User: The target is UPF0301 protein AMK74_04885 from Nitrospirota.

Target sequence: MNNIDIGNLTNTFLIAVPGLRDPSFARSVVLICDHSKDGAFGLVINRLLLSSFIPLSSSFDIKECKIDIPVYYGGPVKPEQGYVLFASRHDYYPSIKIHDNLILTTAKEILTDISIGKGPEKFLFILGFSGWAPGQLERELMEDSWLIAPSDNRIIFDTPVNERWTATADLIGVDLKRVICRRGSV

Starting nanobody, numbered sequentially: EVQLVESGGGTVQPGGSLRLSCEVSGTSFTVLDMGWDRQAPGKQRELVATIYQDGYKDYADSVKGRFAISRDKDKNTVYLEMNNLKPEDTAVYYCDVNYYDLSTYRLRRSWGQGTQVTVSS

This is the structural model for those sequences.
């Protein structure tokens, strides 16, 4: 009963193969947060933009909130849009439940709560997202641009950022140094 | 916007060594990946080496075992140690940097103006 539904990869990791050289995704791990016939939405979880967050402009009014937290790159779409990915079994904010104990929110209130010590213990603050049009993710999988692994909260929240790419490959028994690029010229 | 300053090029005999460096300067940016491209006369630009944010290093087959890339994160500087140089290594070498622009929240890629490496007897 261990089948991957290529039409619904919600709550899986995409692992960029070594030959994927797109600046947005090279050596990335993407958590698919939603995938349907209408497309896919994902967040890169292993690219750190800032080790501490001080100035953030416009789309989050967080200049009034002094948060000293790391900032991650989620992908190239809507780069000013913030997301908080966190571990909780309860949905205290307007949010998407990706899986049991894995929740995504855009609610500004979570950042306020984090700043005063009342937020979730395990979270990532992420700017931008990765989007796929209908059929696009499925095509990229057929082109062997990505490996697929089950998601694992330890990798998202507990594994050092620089180790996440290899840690996800280890989940599926893959040595990334041995992966051959599907094609030559790209 | 960032500025890339390459140095370390020059003329050397076959079997010799050179060390290239590239410093990234500017405001409101975070460097992600750094590397070197080269372009020989009449040839297409080719990737020589890249060092990624996670420290992984990737090399063109033609330079593996002879070239070594490294970086100093505190100085936003990338180095290319080139050993056992051959005439076919003669090219202009360009610093090649991917960075995140904090003022626009966008990934950018920039190349330096290049530094000449000539290997001839």
């Amino acid at each position: 009963m261990n089948n991957i539904d290529i039409g619904n990869l919600t709550n899986t990791f995409l692992i960029a193969v070594p030959g994927l050289r797109d600046p947005s995704f090279a050596r990335s791990v993407v958590l698919i947060c939603d995938h349907s016939k209408d497309g896919a939405f994902g967040l890169v979880i292993n690219r750190l933009l800032l080790s501490s967050f001080i100035p953030l402009s416009s789309s989050f009014d967080i200049k009034e909130c002094k948060i000293d937290i790391p900032v991650y790159y989620g992908g190239p779409v809507k780069p000013e849009q913030g997301y908080v990915l966190f571990a909780s079994r309860h949905d205290y904010y307007p949010s998407i439940k990706i899986h049991d104990n894995l929740i995504l929110t855009t609610a500004k209130e979570i950042l306020t709560d984090i700043s005063i010590g009342k937020g979730p213990e395990k979270f990532l603050f992420i700017l931008g997202f990765s989007g796929w049009a209908p059929g696009q993710l499925e095509r990229e999988l057929m082109e062997d641009s990505w490996l697929i692994a089950p998601s694992d909260n330890r990798i998202i929240f507990d594994t050092p950022v620089n180790e996440r790419w290899t840690a996800t490959a280890d989940l599926i028994g893959v040595d990334l140094k041995r992966v051959i690029c599907r094609r030559g010229s790209v | 916007e960032v500025q890339l300053v390459e140095s370390g090029g020059g003329t050397v005999q076959p079997g010799g060594s050179l060390r290239l460096s590239c410093e990234v300067s500017g405001t409101s940016f975070t460097v992600l990946d750094m590397g070197w491209d080269r372009q020989a006369p009449g040839k297409q630009r080719e990737l020589v080496a890249t060092i990624y944010q996670d420290g992984y290093k990737d090399y063109a087959d033609s330079v593996k075992g002879r070239f070594a890339i490294s970086r100093d994160k505190d100085k936003n500087t990338v180095y290319l140690e080139m050993n056992n140089l051959k005439p076919e290594d003669t090219a202009v070498y360009y610093c090649d940097v991917n960075y995140y622009d904090l003022s626009t929240y966008r990934l950018r890629r920039s190349w330096g103006q290049g530094t000449q490496v000539t290997v001839s007897s």

Model: All structures and outcomes here are computed predictions, not measurements.

User: What does Q53F+D54S+L102Y do? The binder's Gln53 hydrogen-bonds to the target's Leu48 backbone, Asp54 pairs with target Arg27, and Leu102 touches target Leu50.

Model: Predicted binding is far weaker, with no reliable pose. Losing two polar links in CDR2 may be responsible, but the edits aren't tested separately.

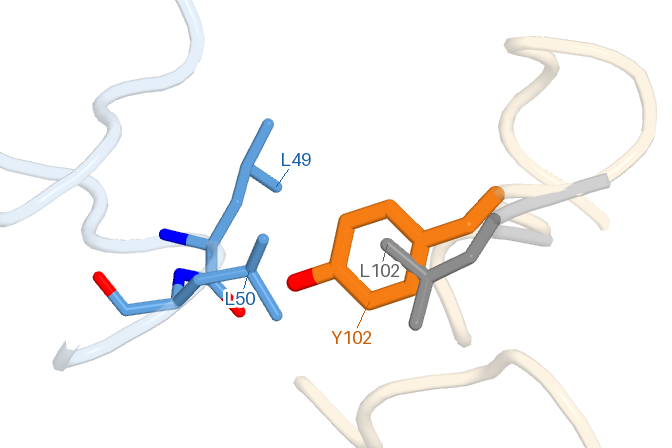
L102Y overlaid on the parent pose near target Leu49 and Leu50, with the old side chain gray, the new one orange and target residues blue. Each close-up shows one of several predicted models, with close polar atoms joined by dashes; the description keeps to bonds found in a majority of the models.

User: What about N98T+Y105H in CDR3? Asn98 grazes target Pro23, and Tyr105 rests on target Pro79 and Glu80.

Model: This is predicted to improve binding and becomes the parent sequence. Both positions keep their partners, so the contacts don't explain the gain.

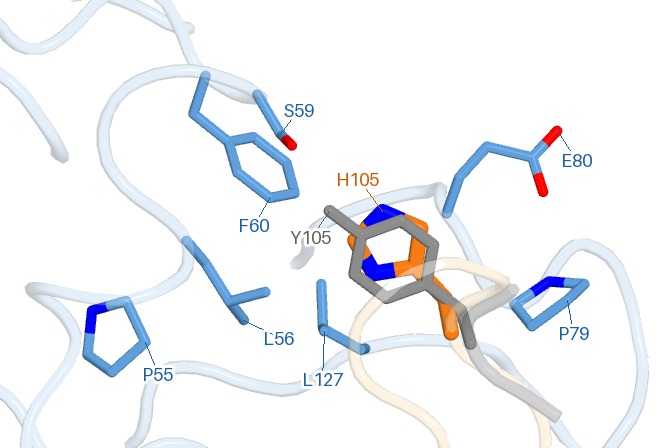
Y105H beside target Pro79 and Glu80.

User: And L102W+H105Y? Leu102 touches target Leu50, while His105 lies against target Pro79 and Glu80.

Model: Predicted binding is stronger, and both edits carry forward. Trp102 spans target Leu49, Leu50 and Leu127, while Tyr105 keeps histidine's partners. The broad indole ring probably covers this hydrophobic patch more fully.

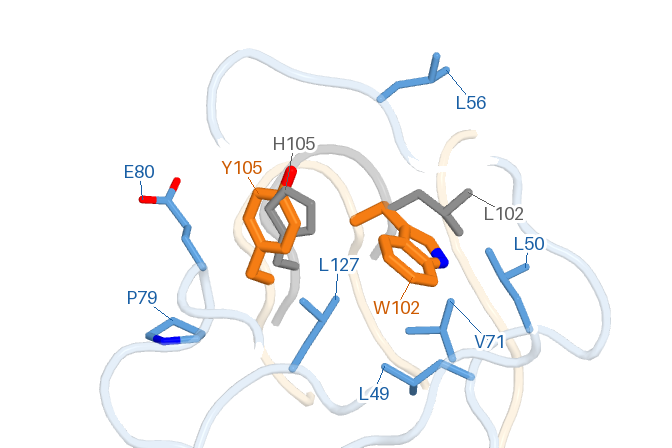
L102W and H105Y among target Leu49, Leu50, Pro79, Glu80 and Leu127.

User: How does D58E+T98D fare? Asp58 forms a salt bridge with target Arg21, and Thr98 brushes target Pro23.

Model: It is a poorer predicted binder, so the parent sequence stands. Glu58 keeps the bridge and Asp98 still brushes the proline. A charge beside that nonpolar ring may be unfavorable, though the contacts show no clear cause.

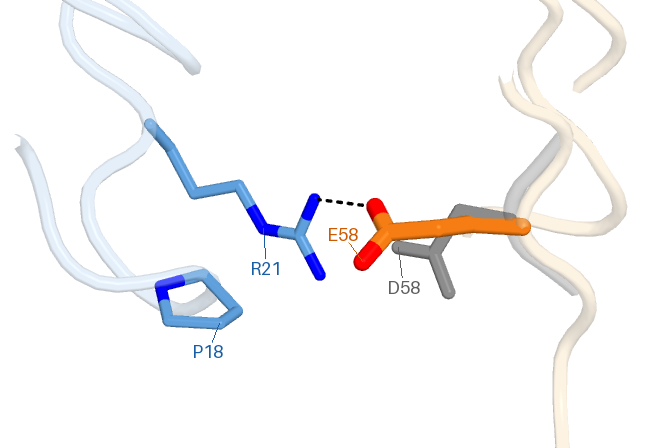
D58E near target Pro18 and Arg21.

User: What happens with T30M+Y100D? Thr30 in CDR1 hydrogen-bonds to the target's Leu49 backbone, and Tyr100 lies against target Leu49 and Tyr73.

Model: The pair is predicted to impair binding severely, and no dependable pose emerges. Methionine lacks threonine's hydroxyl, and aspartate replaces an aromatic surface with a charge; either could be costly.

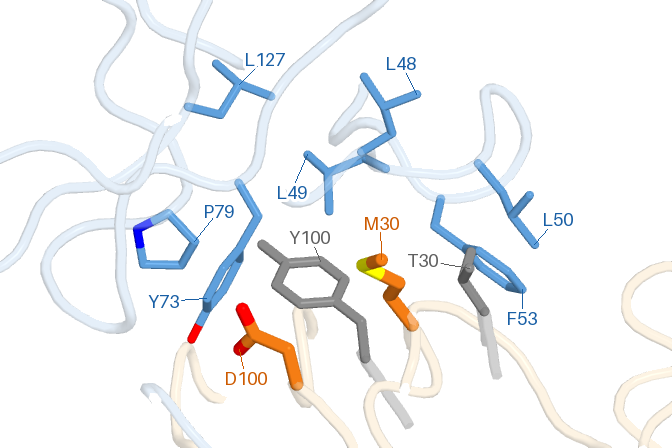
T30M and Y100D near target Leu49 and Tyr73.

User: And Y52Q+Y100I+T104M? Tyr52 hydrogen-bonds to target Arg21 and leans on target Arg27. Tyr100 meets target Leu49 and Tyr73, while Thr104 has no consistent partner.

Model: Predicted binding is much weaker. The variant can't be placed reliably, so lost packing from the two tyrosine rings is only a plausible explanation.

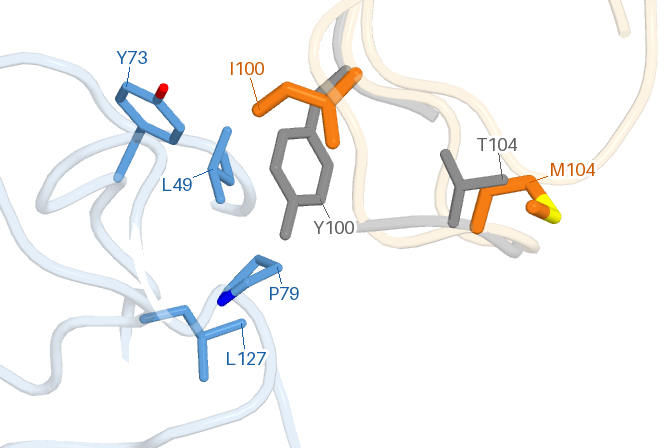
Y100I and T104M overlaid on the parent pose near target Leu49, Tyr73 and Pro79.

User: What about T30K+Q53L? Thr30 and Gln53 hydrogen-bond to the target backbone at Leu49 and Leu48, respectively.

Model: This is predicted to be very harmful. Lys30 still touches target Leu49 and Leu53 skims target Leu48, but both hydrogen bonds vanish. That likely outweighs a new contact between binder Trp102 and target Leu56.

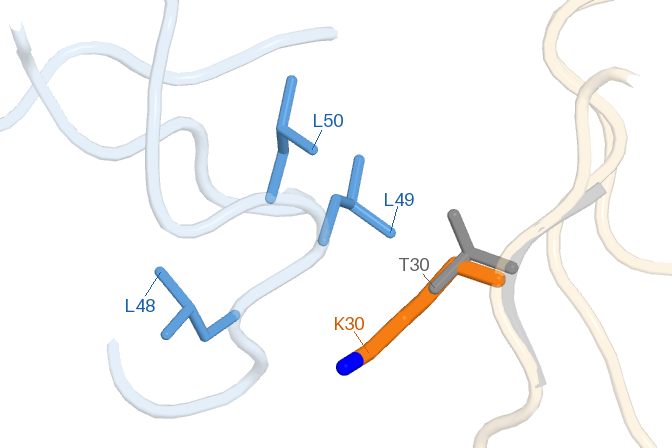
T30K beside target Leu48, Leu49 and Leu50.

User: How about T30V+D54I? Thr30 bonds to the target's Leu49 backbone, and Asp54 pairs with target Arg27 and touches target Asn162.

Model: It is predicted to diminish binding. Val30 stays against target Leu49, and Ile54 meets target Arg27, Asn162 and Trp165. Extra packing around CDR2 apparently can't repay the lost hydrogen bond and salt bridge.

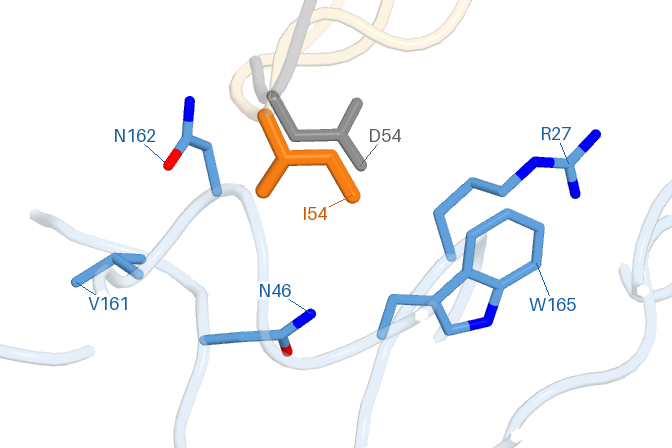
D54I among target Arg27, Asn162 and Trp165.

User: What does L32T+D33Y+D54S do? Leu32 touches target Leu49, while Asp33 and Asp54 form salt bridges with target Arg47 and Arg27, respectively.

Model: It is a far poorer predicted binder, with no trustworthy pose. Removing both acids probably leaves the two arginines without their countercharges.

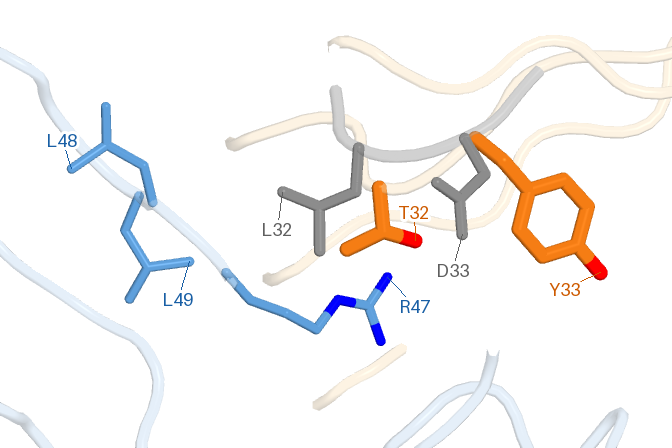
L32T and D33Y overlaid on the parent pose near target Arg47 and Leu49.

User: And D58E+T98V+Y99W? Asp58 pairs with target Arg21, Thr98 grazes target Pro23, and Tyr99 makes no lasting contact.

Model: This is predicted to boost binding and becomes the parent sequence. Glu58 keeps the bridge, and Trp99 has no regular partner. Val98 and binder Leu107 now settle against target Pro23, and binder Gln53 gains a hydrogen bond to target Arg47. Valine's methyl may suit the proline better than threonine's hydroxyl, though that edit isn't isolated.

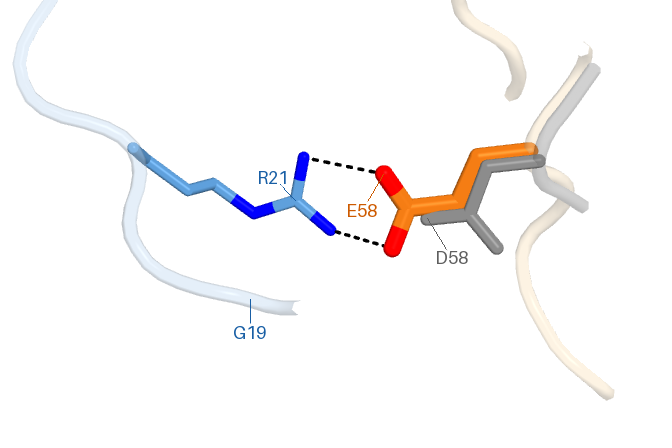
D58E near target Gly19 and Arg21.

User: What about D54P+R106E+R109K? Asp54 pairs with target Arg27, Arg106 skims target Pro76 and Pro79, and Arg109 skims target Pro23.

Model: Predicted binding is weaker. Pro54 touches target Asn162 but forms no salt bridge, and neither Glu106 nor Lys109 holds a contact. Binder Tyr56 gains a hydrogen bond to the target's Asn162 backbone, seemingly too little to offset the lost bridge and the lost bond from binder Gln53 to target Arg47.

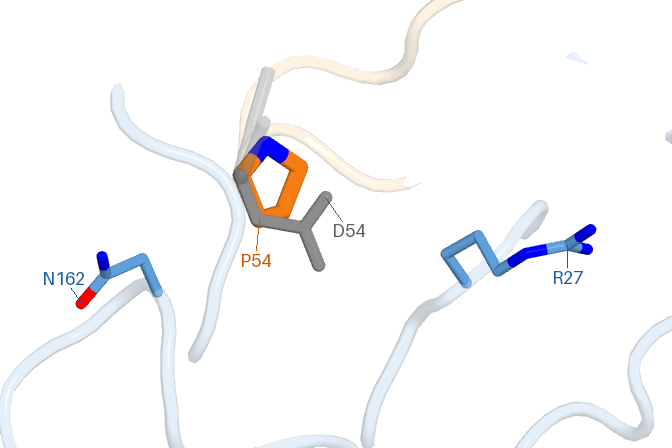
D54P beside target Arg27 and Asn162.

User: How does T50V+V98N fare? Binder Thr50 has no regular partner, and Val98 sits against target Pro23.

Model: It is predicted to impair binding greatly. Neither new residue engages the target, and binder Gln53 loses its bond to target Arg47. Polar asparagine likely suits the proline poorly, though Val50 could also disturb the nanobody itself.

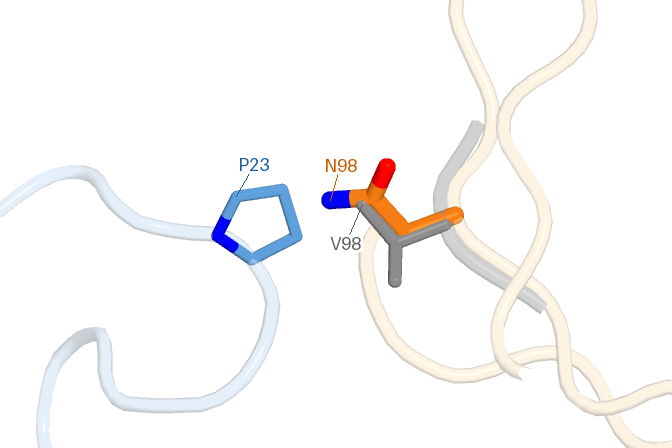
V98N near target Pro23.

User: And E58Q+Y105W+R108K? Glu58 pairs with target Arg21, Tyr105 rests on target Pro79 and Glu80, and Arg108 has no stable contact.

Model: The set is predicted to be helpful, and all three edits join the parent sequence. Trp105 additionally reaches target Phe60 and Leu127, Gln58 trades the salt bridge for a hydrogen bond to the target's Pro18 backbone, and Lys108 stays unengaged. Wider hydrophobic coverage may drive the gain, even though binder Arg109 now lies near the like-charged target Arg21.

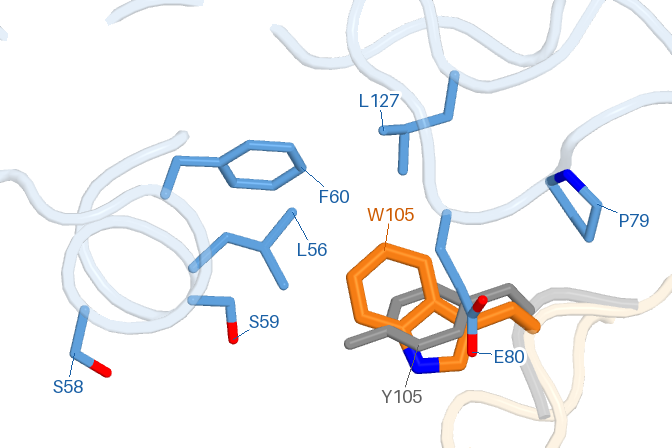
Y105W among target Phe60, Pro79, Glu80 and Leu127.

User: What happens with D33K+Q53Y+V98F? Asp33 pairs with target Arg47, Gln53 bonds to the target's Leu48 backbone, and Val98 touches target Pro23.

Model: Predicted binding is far weaker, and the pose is uncertain. Lysine would face a like charge, and the two bulky rings may crowd their sites.

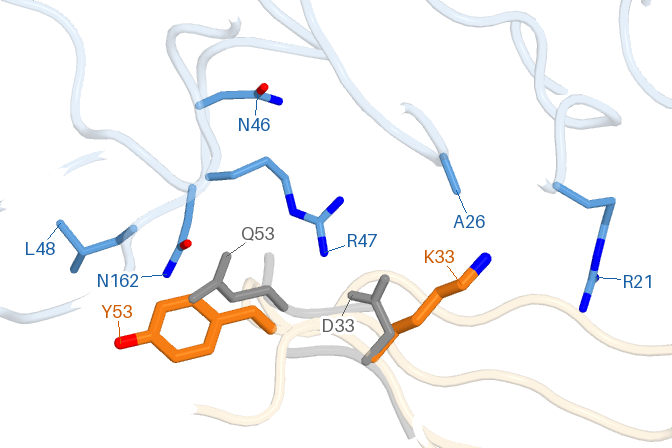
Q53Y and D33K overlaid on the parent pose near target Arg47 and Leu48.

User: What about Q58E+W105Y+R106Y? Gln58 bonds to the target's Pro18 backbone, and Trp105 covers target Phe60, Pro79, Glu80 and Leu127. Arg106 has no consistent partner.

Model: This is a much poorer predicted binder. Glu58 regains the bridge to target Arg21 and Tyr106 touches target Pro79, but Tyr105 misses target Phe60 and Leu127. This suggests that tryptophan's reach, glutamine's backbone bond or both matter more than the bridge.

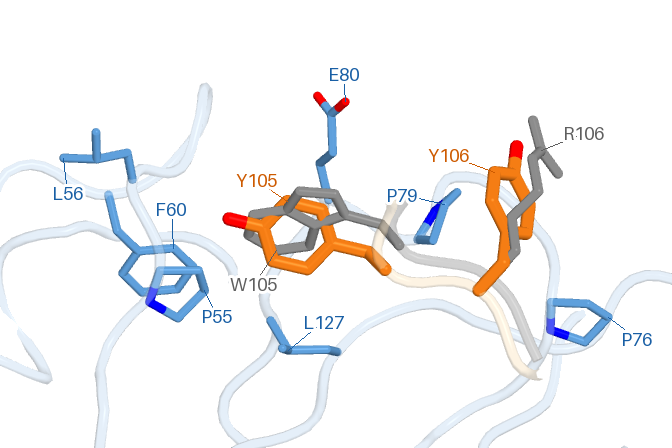
W105Y and R106Y near target Phe60, Pro79 and Leu127.

User: And T30N+W102T+W105V? Thr30 bonds to the target's Leu49 backbone. Trp102 covers target Leu49, Leu50, Leu56 and Leu127, and Trp105 the neighboring patch around target Phe60.

Model: It is predicted to diminish binding sharply. Asn30 keeps the hydrogen bond, but Thr102 retains only target Leu50 and Val105 only target Glu80. The small side chains probably leave too much hydrophobic surface bare, despite a new salt bridge from binder Arg106 to target Glu80.

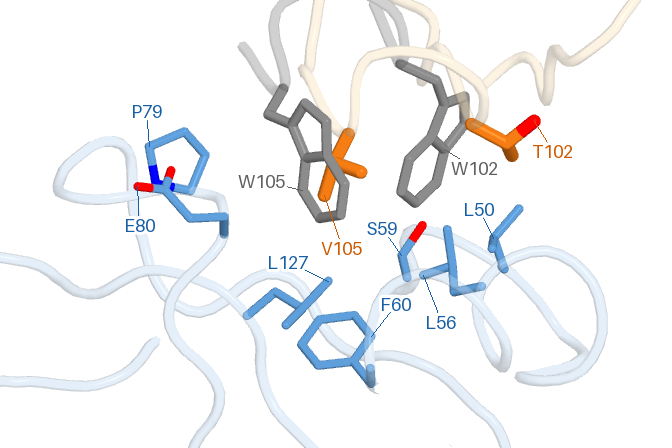
W102T and W105V among target Leu50, Phe60, Glu80 and Leu127.

User: What does D33S+Y56R+L107Q do? Asp33 pairs with target Arg47, Tyr56 leans on target Arg27, and Leu107 touches target Pro23, Ser24 and Tyr73.

Model: It is predicted to be very harmful, leaving no credible pose. A lost salt bridge, repulsion between arginines and reduced hydrophobic packing could each contribute.

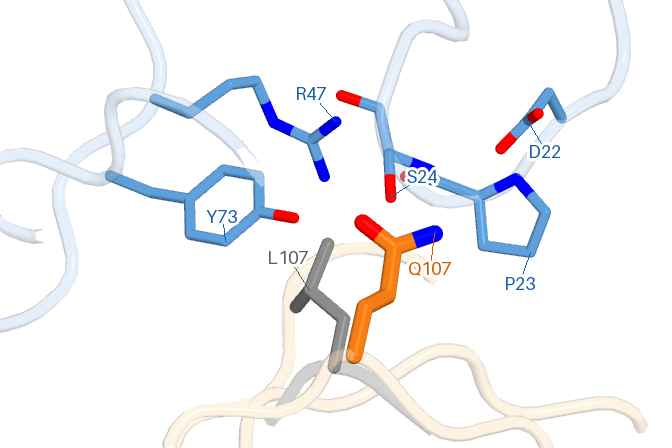
L107Q overlaid on the parent pose near target Pro23, Ser24 and Tyr73.

User: Which design is best overall?

Model: The parent sequence, which differs from the start by D58Q+N98V+Y99W+L102W+Y105W+R108K. Its predicted binding is far stronger than the starting design's, and its interface is modelled with confidence.

Final sequence: EVQLVESGGGTVQPGGSLRLSCEVSGTSFTVLDMGWDRQAPGKQRELVATIYQDGYKQYADSVKGRFAISRDKDKNTVYLEMNNLKPEDTAVYYCDVVWYDWSTWRLKRSWGQGTQVTVSS

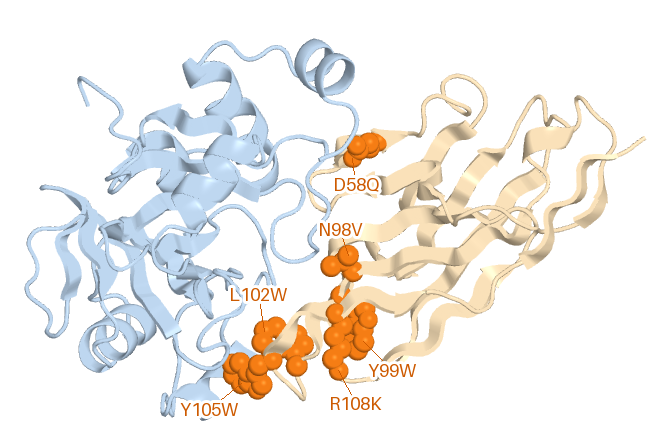
The final complex, with the target pale blue, the binder pale orange and side chains that differ from the start as orange spheres.

User: What does this target want from a binder?

Model: The predictions favor large aromatics in CDR3: Trp102 and Trp105 over the target's leucine cluster and Phe60, with Tyr100 against target Leu49 and Tyr73. Nonpolar Val98 and Leu107 suit target Pro23.

They also favor keeping the binder's polar anchors: acidic Asp33 and Asp54 facing target Arg47 and Arg27, and Thr30, Gln53 and Gln58 hydrogen-bonding to the target backbone. Binder Tyr52 and Tyr56 supply rings against target Arg27.

They disfavor shrinking the aromatics, trading those anchors for hydrophobic bulk, and introducing positive charges opposite target Arg27 or Arg47. Because every variant combines edits, each single-position preference remains an inference.